The target is a thioredoxin domain-containing protein from Actinomycetota.

Target sequence: MKRVAIAVAVLLLAGCSSPSEKVAGQVVSCESISSSTTENSLVLECLDGGVGASIDSIKGLAVINVWASWCTQCKEEMPILRSFYEKAQDKLLFIGVDVEEASIEDGRKFVENYGITWPNLFDSDGRSRAYFGMGVPVTWFIAADGSVAYKHIGIIKSEKQLISLTSKHLGIEI

Starting minibinder: QDPPLTPKEEREAKEFFEEHFEFLDAAAEQGFGSPKNFAPSYLFLRLAKKYPNLYRKTYREYLARQ

Modelled complex:
Amino acid sequence: MKRVAIAVAVLLLAGCSSPSEKVAGQVVSCESISSSTTENSLVLECLDGGVGASIDSIKGLAVINVWASWCTQCKEEMPILRSFYEKAQDKLLFIGVDVEEASIEDGRKFVENYGITWPNLFDSDGRSRAYFGMGVPVTWFIAADGSVAYKHIGIIKSEKQLISLTSKHLGIEI
Amino acid sequence: QDPPLTPKEEREAKEFFEEHFEFLDAAAEQGFGSPKNFAPSYLFLRLAKKYPNLYRKTYREYLARQ
């Protein structure tokens, strides 16, 4: 009884044959996002359905990634963003912004299917479009004083590129 | 060929197209201007398909101002 139970547990843990394209993620709360809300703040709700944040007034060092579930280029960069996040999560705030979805459920499925574990805001009505621009993905770098240090437009092509941008614009070594 | 627009609707659509052209210019300035590097706003694609003549006219006028 003792030996069989141990062997079964080991086999269950080792039995991974999942496709490399899908990685389990989780829709998490946005409580870790620190922002200032004023009269004219651009307030977005959390993708989990809970309390969101003011995306135009993020406090502290942050990287913002704007995406949509139908965006092929957004899917292609997710392995890079996951690897970066594993190294960066204790040094900066990493925030997703889900835009232009047919439904919030499509955005949640994307998070769950592509290994996203960082907080995501949700733009239900297009109010962020004038702020972030007319395409996805975009990746923004927020300095310690809350200013936008750099706006990267389009796919991140490598983790080395993302680490380099973070060092150059935020002064952080990942 | 384009469906009719009020003057207000026409101004709003032109402004929306110009915002997209400015976004493309910003992407090109970074060396990432190829459409292969990003997906444009779905709303832009729908609007440009619905009003192709206004889209083309607005683009020509935008280029002339460069």
């Amino acid at each position: 009884m003792k030996r069989v139970a141990i062997a079964v547990a080991v086999l269950l843990l080792a039995g991974c044959s999942s496709p490399s394209e899908k990685v389990a993620g989780q829709v998490v709360s946005c409580e870790s996002i620190s922002s200032s809300t004023t009269e004219n703040s651009l307030v977005l709700e959390c993708l989990d359905g809970g309390v969101g944040a003011s995306i135009d007034s993020i406090k502290g060092l942050a990287v913002i990634n704007v995406w949509a579930s139908w965006c092929t280029q957004c899917k292609e960069e997710m392995p890079i963003l996951r690897s970066f996040y594993e190294k960066a999560q204790d040094k900066l705030l990493f925030i997703g912004v889900d835009v232009e979805e047919a439904s919030i459920e499509d955005g949640r499925k994307f998070v769950e299917n592509y290994g996203i574990t960082w907080p995501n805001l949700f733009d239900s009505d297009g109010r962020s479009r004038a702020y972030f621009g007319m395409g996805v993905p975009v990746t923004w770098f927020i300095a310690a004083d809350g200013s936008v240090a750099y706006k990267h437009i389009g796919i991140i092509k490598s983790e080395k590129q993302l680490i380099s941008l973070t060092s150059k614009h935020l002064g952080i070594e990942i | 060929q384009d469906p009719p627009l009020t003057p207000k609707e026409e101004r709003e659509a032109k402004e929306f197209f110009e915002e997209h052209f400015e976004f493309l210019d910003a992407a090109a300035e970074q060396g990432f201007g190829s459409p292969k590097n990003f997906a444009p706003s779905y709303l832009f694609l729908r609007l440009a398909k619905k009003y192709p003549n206004l889209y083309r006219k607005t683009y020509r006028e935008y280029l002339a101002r460069q």

All structures and binding changes described here are computed predictions, not experimental observations.

## Step 1: Y42P

For the Y42P variant, binding to the target is predicted to improve. In the binder's second helix, Y42 rests against target W70 and makes a backbone hydrogen bond to target E100. Proline gives up that bond but packs against both residues, suggesting that a compact side chain fits better here. This variant becomes the incumbent, the design on which the next replacement is made.

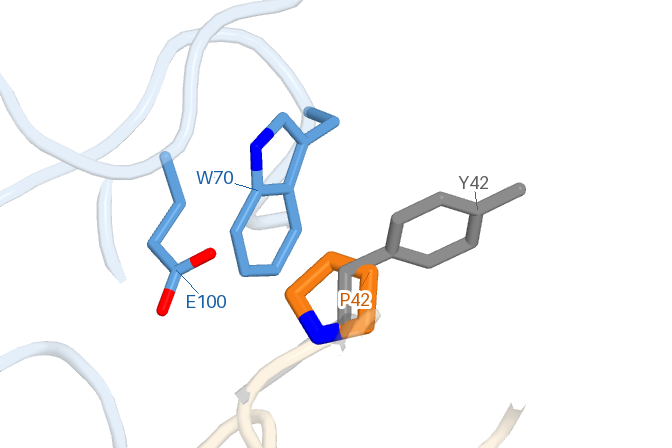
Y42P beside target W70 and E100, with the old side chain gray, the new one orange and target residues blue. These views use one predicted model apiece and draw its polar contacts as dashes; some don't hold up in repeat predictions, and the text doesn't count them.

## Step 2: E19L

The prediction for E19L is that binding goes up. In the binder's first helix, glutamate touches target M134, whereas leucine also reaches target A130. These nonpolar side chains probably favor a hydrocarbon neighbor over a charged one. Some packing shifts elsewhere, and L19 is carried forward.

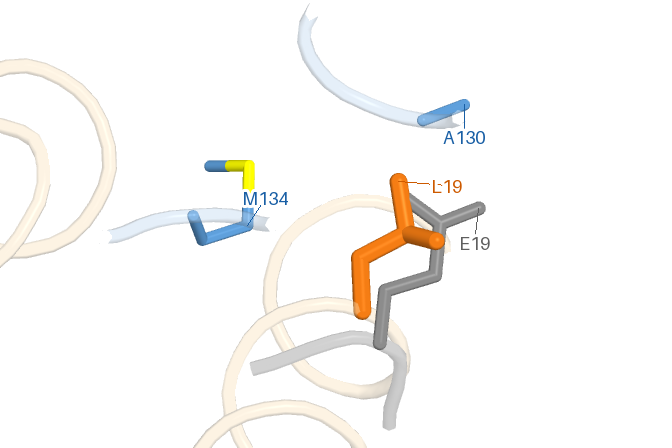
E19L with target A130 and M134.

## Step 3: F38I

In the model, the F38I variant seems to bind less strongly than the incumbent. This binder loop position keeps its backbone hydrogen bond to target Q73, and isoleucine adds contacts with target G135 and I153, while binder A39 loses touch with target C71. The contacts do not clearly explain the decline. F38 stays.

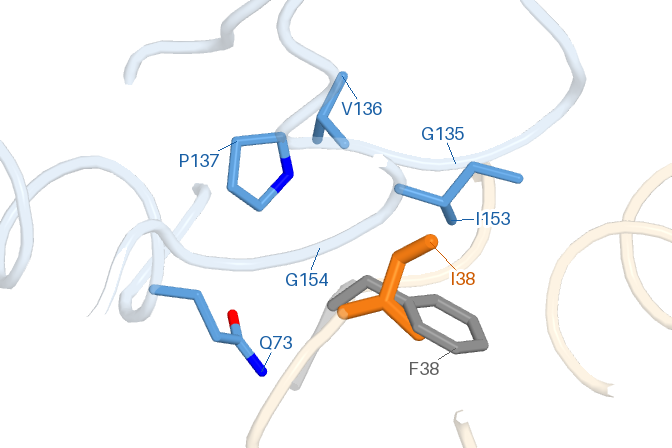
F38I with target Q73, G135 and I153.

## Step 4: F38Y

With F38Y, the binder's computed hold on the target is neither appreciably tighter nor looser. The backbone bond to target Q73 persists, and the added hydroxyl finds no steady partner on the target. Set beside isoleucine, this suggests that an aromatic ring suits the loop. The incumbent is unchanged.

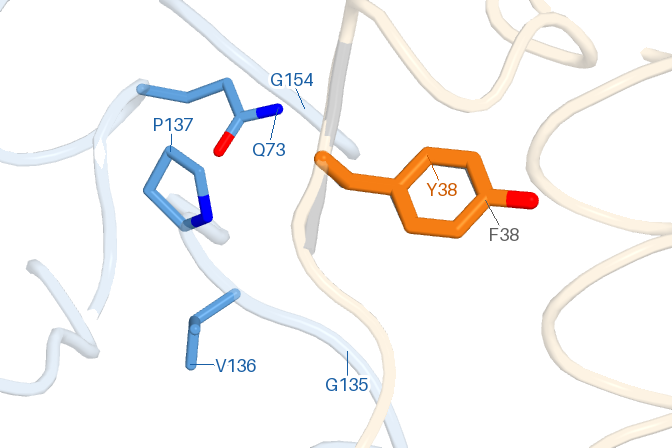
F38Y near target Q73, V136 and P137.

## Step 5: L19F

For the L19F variant, binding is expected to deteriorate. Phenylalanine meets the same target residues as leucine, A130 and M134. Elsewhere, binder L43 gains a backbone bond to target E100, and binder A39 leaves target C71. The ring may be too bulky to settle as leucine does, and L19 is retained.

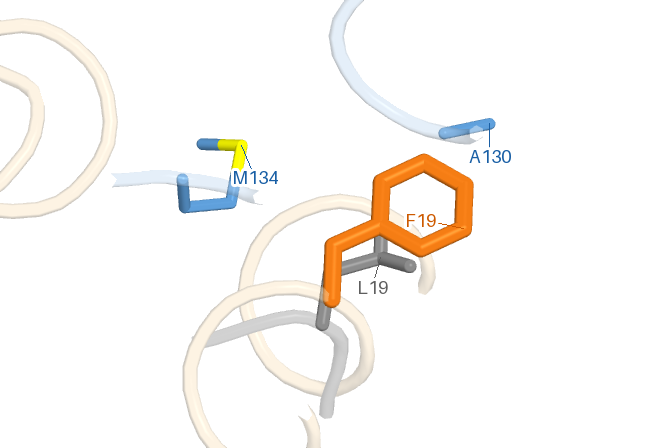
L19F beside target A130 and M134.

## Step 6: F23N

The computed call for F23N is that binding goes down. From the binder's first helix, F23 covers target G133, M134, G135, V138 and I153. Asparagine keeps the I153 contact and hydrogen-bonds to the M134 backbone, but loses the remaining packing. A new polar bond apparently cannot repay the loss of broad nonpolar coverage, so F23 remains.

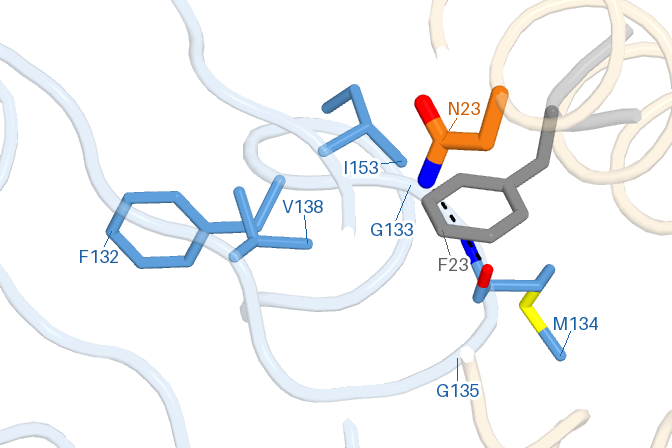
F23N among target G133, M134, G135, V138 and I153.

## Step 7: Q30V

As modelled, the Q30V variant appears to bind far less strongly than the incumbent. Q30, in the binder's first helix, lies against target I153 and hydrogen-bonds to the backbone of target K151 and I153. Valine makes no lasting contact with the target, probably because it lacks both the reach and the amide needed to engage this strand. Q30 is kept.

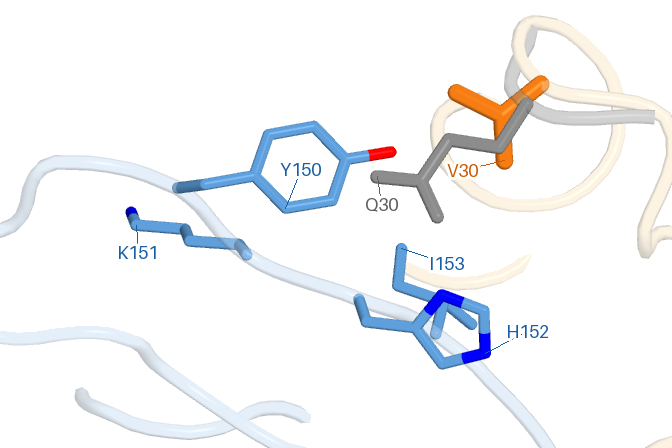
Q30V alongside target Y150, K151, H152 and I153.

## Step 8: F32Q/L63K

With F32Q/L63K, the predicted hold on the target becomes far tighter. In the binder's loop, F32 simply leans on target H152. Glutamine instead hydrogen-bonds to target H152 and K157 and to the backbone of I153 and I155, while packing against I153. Binder Q30 also gains a bond to target Y150.

Position 63, in the binder's third helix, has no stable target contact as either leucine or lysine. The new polar network is a plausible explanation, although this step cannot separate the replacements. Both enter the incumbent.

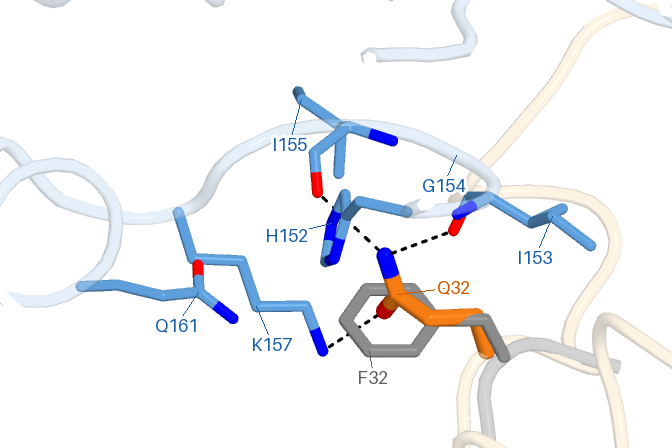
F32Q with target H152, I153, I155 and K157.

## Step 9: P42V

For the P42V variant, predicted binding persists roughly unchanged. Valine keeps the contact with target W70 and trades proline's packing against target E100 for a backbone hydrogen bond. Tyrosine also made that bond, so compactness seems to matter more than either the bond or proline's ring. P42 stays.

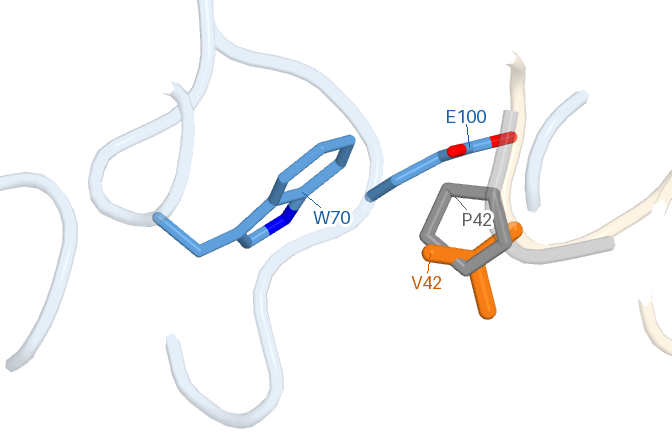
P42V beside target W70 and E100.

## Step 10: F38E

The prediction for F38E is that binding falls sharply. Phenylalanine's backbone bonds to target Q73, but the glutamate variant cannot be placed reliably on the target, so its contacts are unknown. Exchanging an aromatic ring for a charge may unsettle the binder's loop. The incumbent stands.

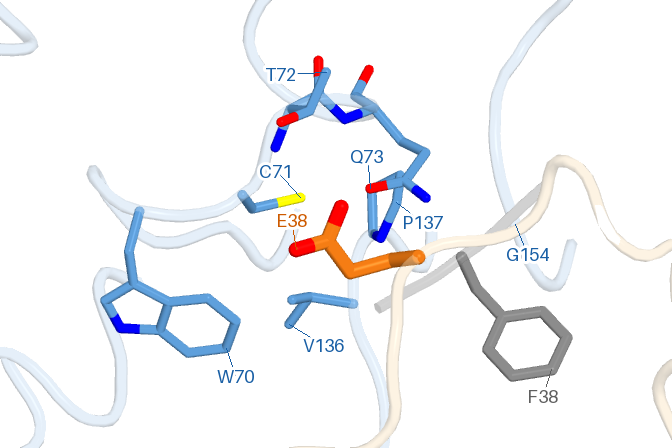
F38E laid onto the incumbent's pose, near target W70, Q73 and P137.

## Step 11: L19I

The L19I variant seems, by computation, to bind about as strongly as the incumbent. Isoleucine preserves leucine's contacts with target A130 and M134 and adds target G133. Either medium-sized aliphatic side chain appears adequate for this patch, and L19 is kept.

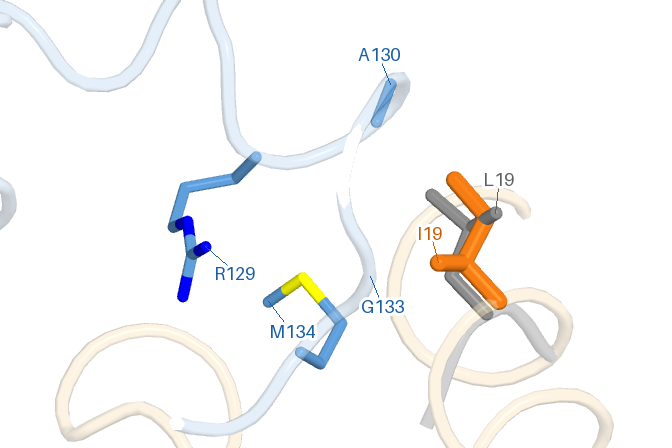
L19I with target A130, G133 and M134.

## Step 12: F16G

F16G leaves the modelled hold on the target about the same. F16, in the binder's first helix, rests on target R129 and M134, whereas glycine only grazes M134. The ring's contacts therefore seem to contribute little, despite lying in the interface. The replacement is not adopted.

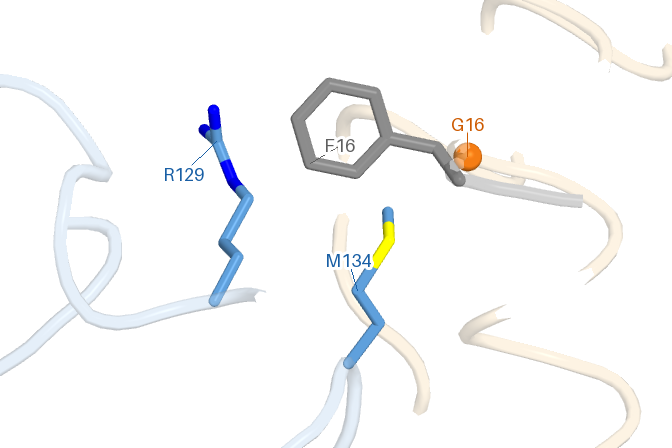
F16G near target R129 and M134.

## Step 13: A26E/Q32L

For the A26E/Q32L variant, binding is predicted to deteriorate greatly. In the binder's first helix, E26 packs against target I153, which alanine hardly reaches. Binder L32 also contacts I153 but loses all of glutamine's hydrogen bonds, and binder Q30 loses its bond to target Y150. The missing bonds are a likely cause, though the new charge could also contribute. Neither replacement is kept.

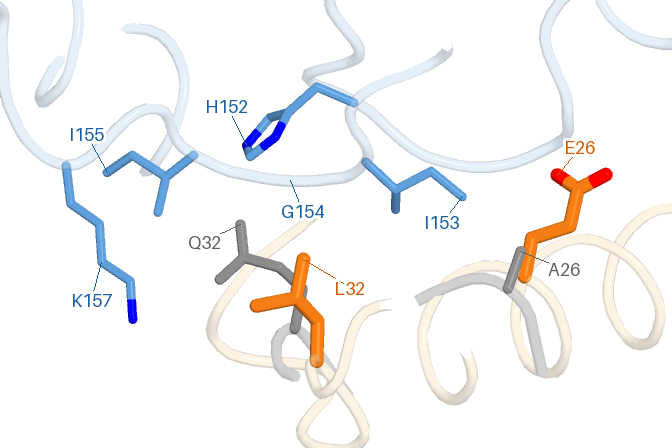
A26E/Q32L with target H152, I153, I155 and K157.

## Step 14: F23Y/Q30E

The computed call for F23Y/Q30E is that binding drops steeply. Binder Y23 gains a hydrogen bond to the backbone of target P137 but loses packing on target G133 and M134. Binder E30 bonds to target Y150 and H152, but no longer to the backbone of K151 and I153.

Unlike glutamine, a charged glutamate side chain cannot donate a hydrogen bond to a backbone carbonyl, which may explain that change. Either replacement could account for the decline, and both are set aside.

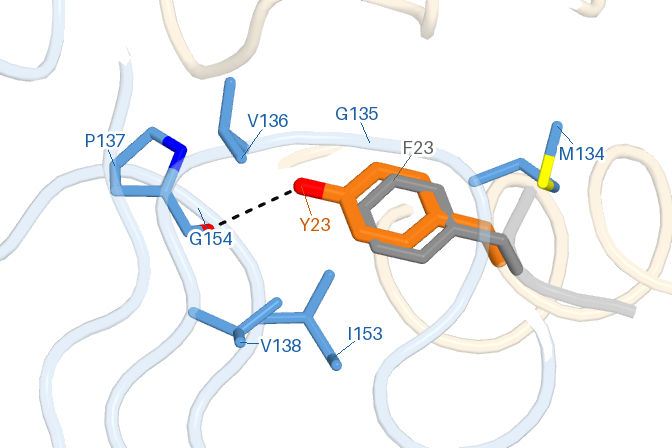
F23Y among target M134, G135, P137, V138 and I153.

## Step 15: Q32L

In the model, the Q32L variant appears to bind far less strongly than the incumbent. Leucine merely brushes target H152 and I153, and glutamine's bonds to those residues and to target I155 and K157 disappear. This replacement is thus enough for a large predicted loss without A26E, supporting the inference that the site needs hydrogen bonding. Q32 remains.

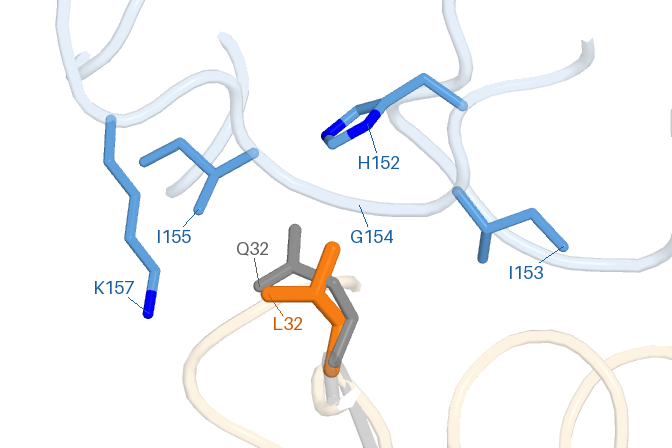
Q32L beside target H152, I153, I155 and K157.

## Step 16: S41M

With S41M, the expected hold on the target is essentially unchanged. In the binder's loop, methionine loses serine's hydrogen bond to target E100 but packs against E100 and target G135. Both residues contact target M134 and bond to it backbone to backbone. The added packing may offset the lost bond, and S41 stays.

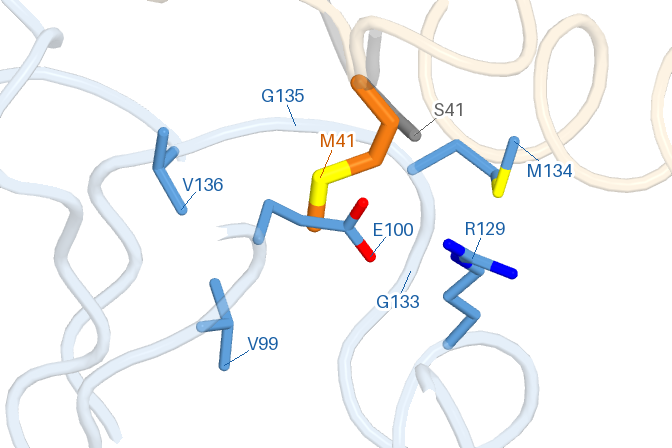
S41M with target E100, M134 and G135.

## Step 17: F23M

For the F23M variant, computed binding remains about level. Methionine retains the ring's contacts with target M134, G135 and I153, though not with G133 or V138. Given the decline with asparagine, nonpolar bulk seems more important here than aromaticity. The incumbent keeps F23.

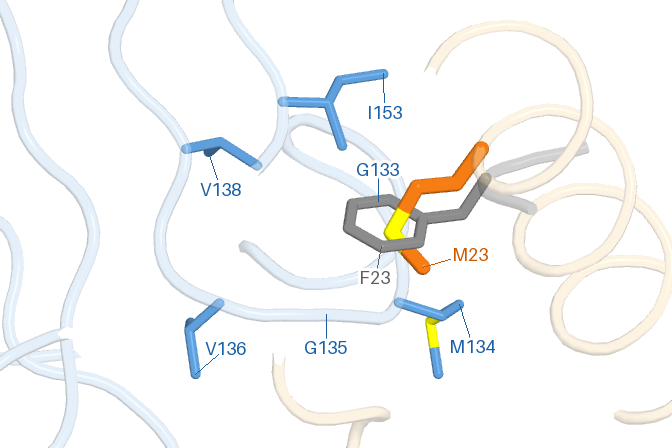
F23M among target M134, G135, V138 and I153.

## What the target wants from a binder

The best design overall is the incumbent from step 8, E19L/F32Q/Y42P/L63K. It is predicted to bind far better than the starting design, with a confidently modelled interface.

Final sequence: QDPPLTPKEEREAKEFFELHFEFLDAAAEQGQGSPKNFAPSPLFLRLAKKYPNLYRKTYREYKARQ

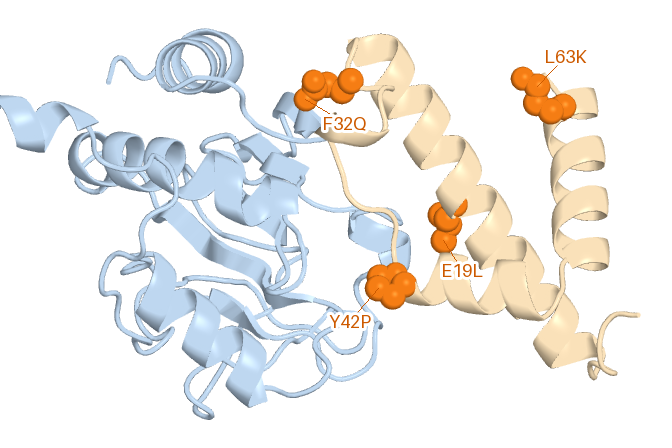
The final complex, with the target pale blue, the binder pale orange and side chains that differ from the start shown as orange spheres.

The predictions favor glutamine at binder positions 30 and 32, where amides can bond to both backbone and side chains along the target segment from Y150 to K157. They also favor nonpolar cover around target M134, supplied by leucine or isoleucine at binder position 19 and phenylalanine or methionine at 23. Binder position 38 does best with an aromatic ring, and position 42 with a compact proline or valine beside target W70.

The modelled binder loop adds backbone-to-backbone bonds from N37, A39 and S41 to target I155, V136 and M134, respectively. Binder positions 16 and 41 tolerate the replacements tried, while the separate contribution of binder K63 is untested.

In the binder, the predictions argue most strongly against valine at 30, leucine at 32 and glutamate at 38. They also disfavor glutamate or phenylalanine at 19, asparagine at 23, isoleucine at 38 and tyrosine at 42. Extra contacts alone do not ensure better predicted binding; matching each side chain's size and polarity to its patch of the target appears to matter more.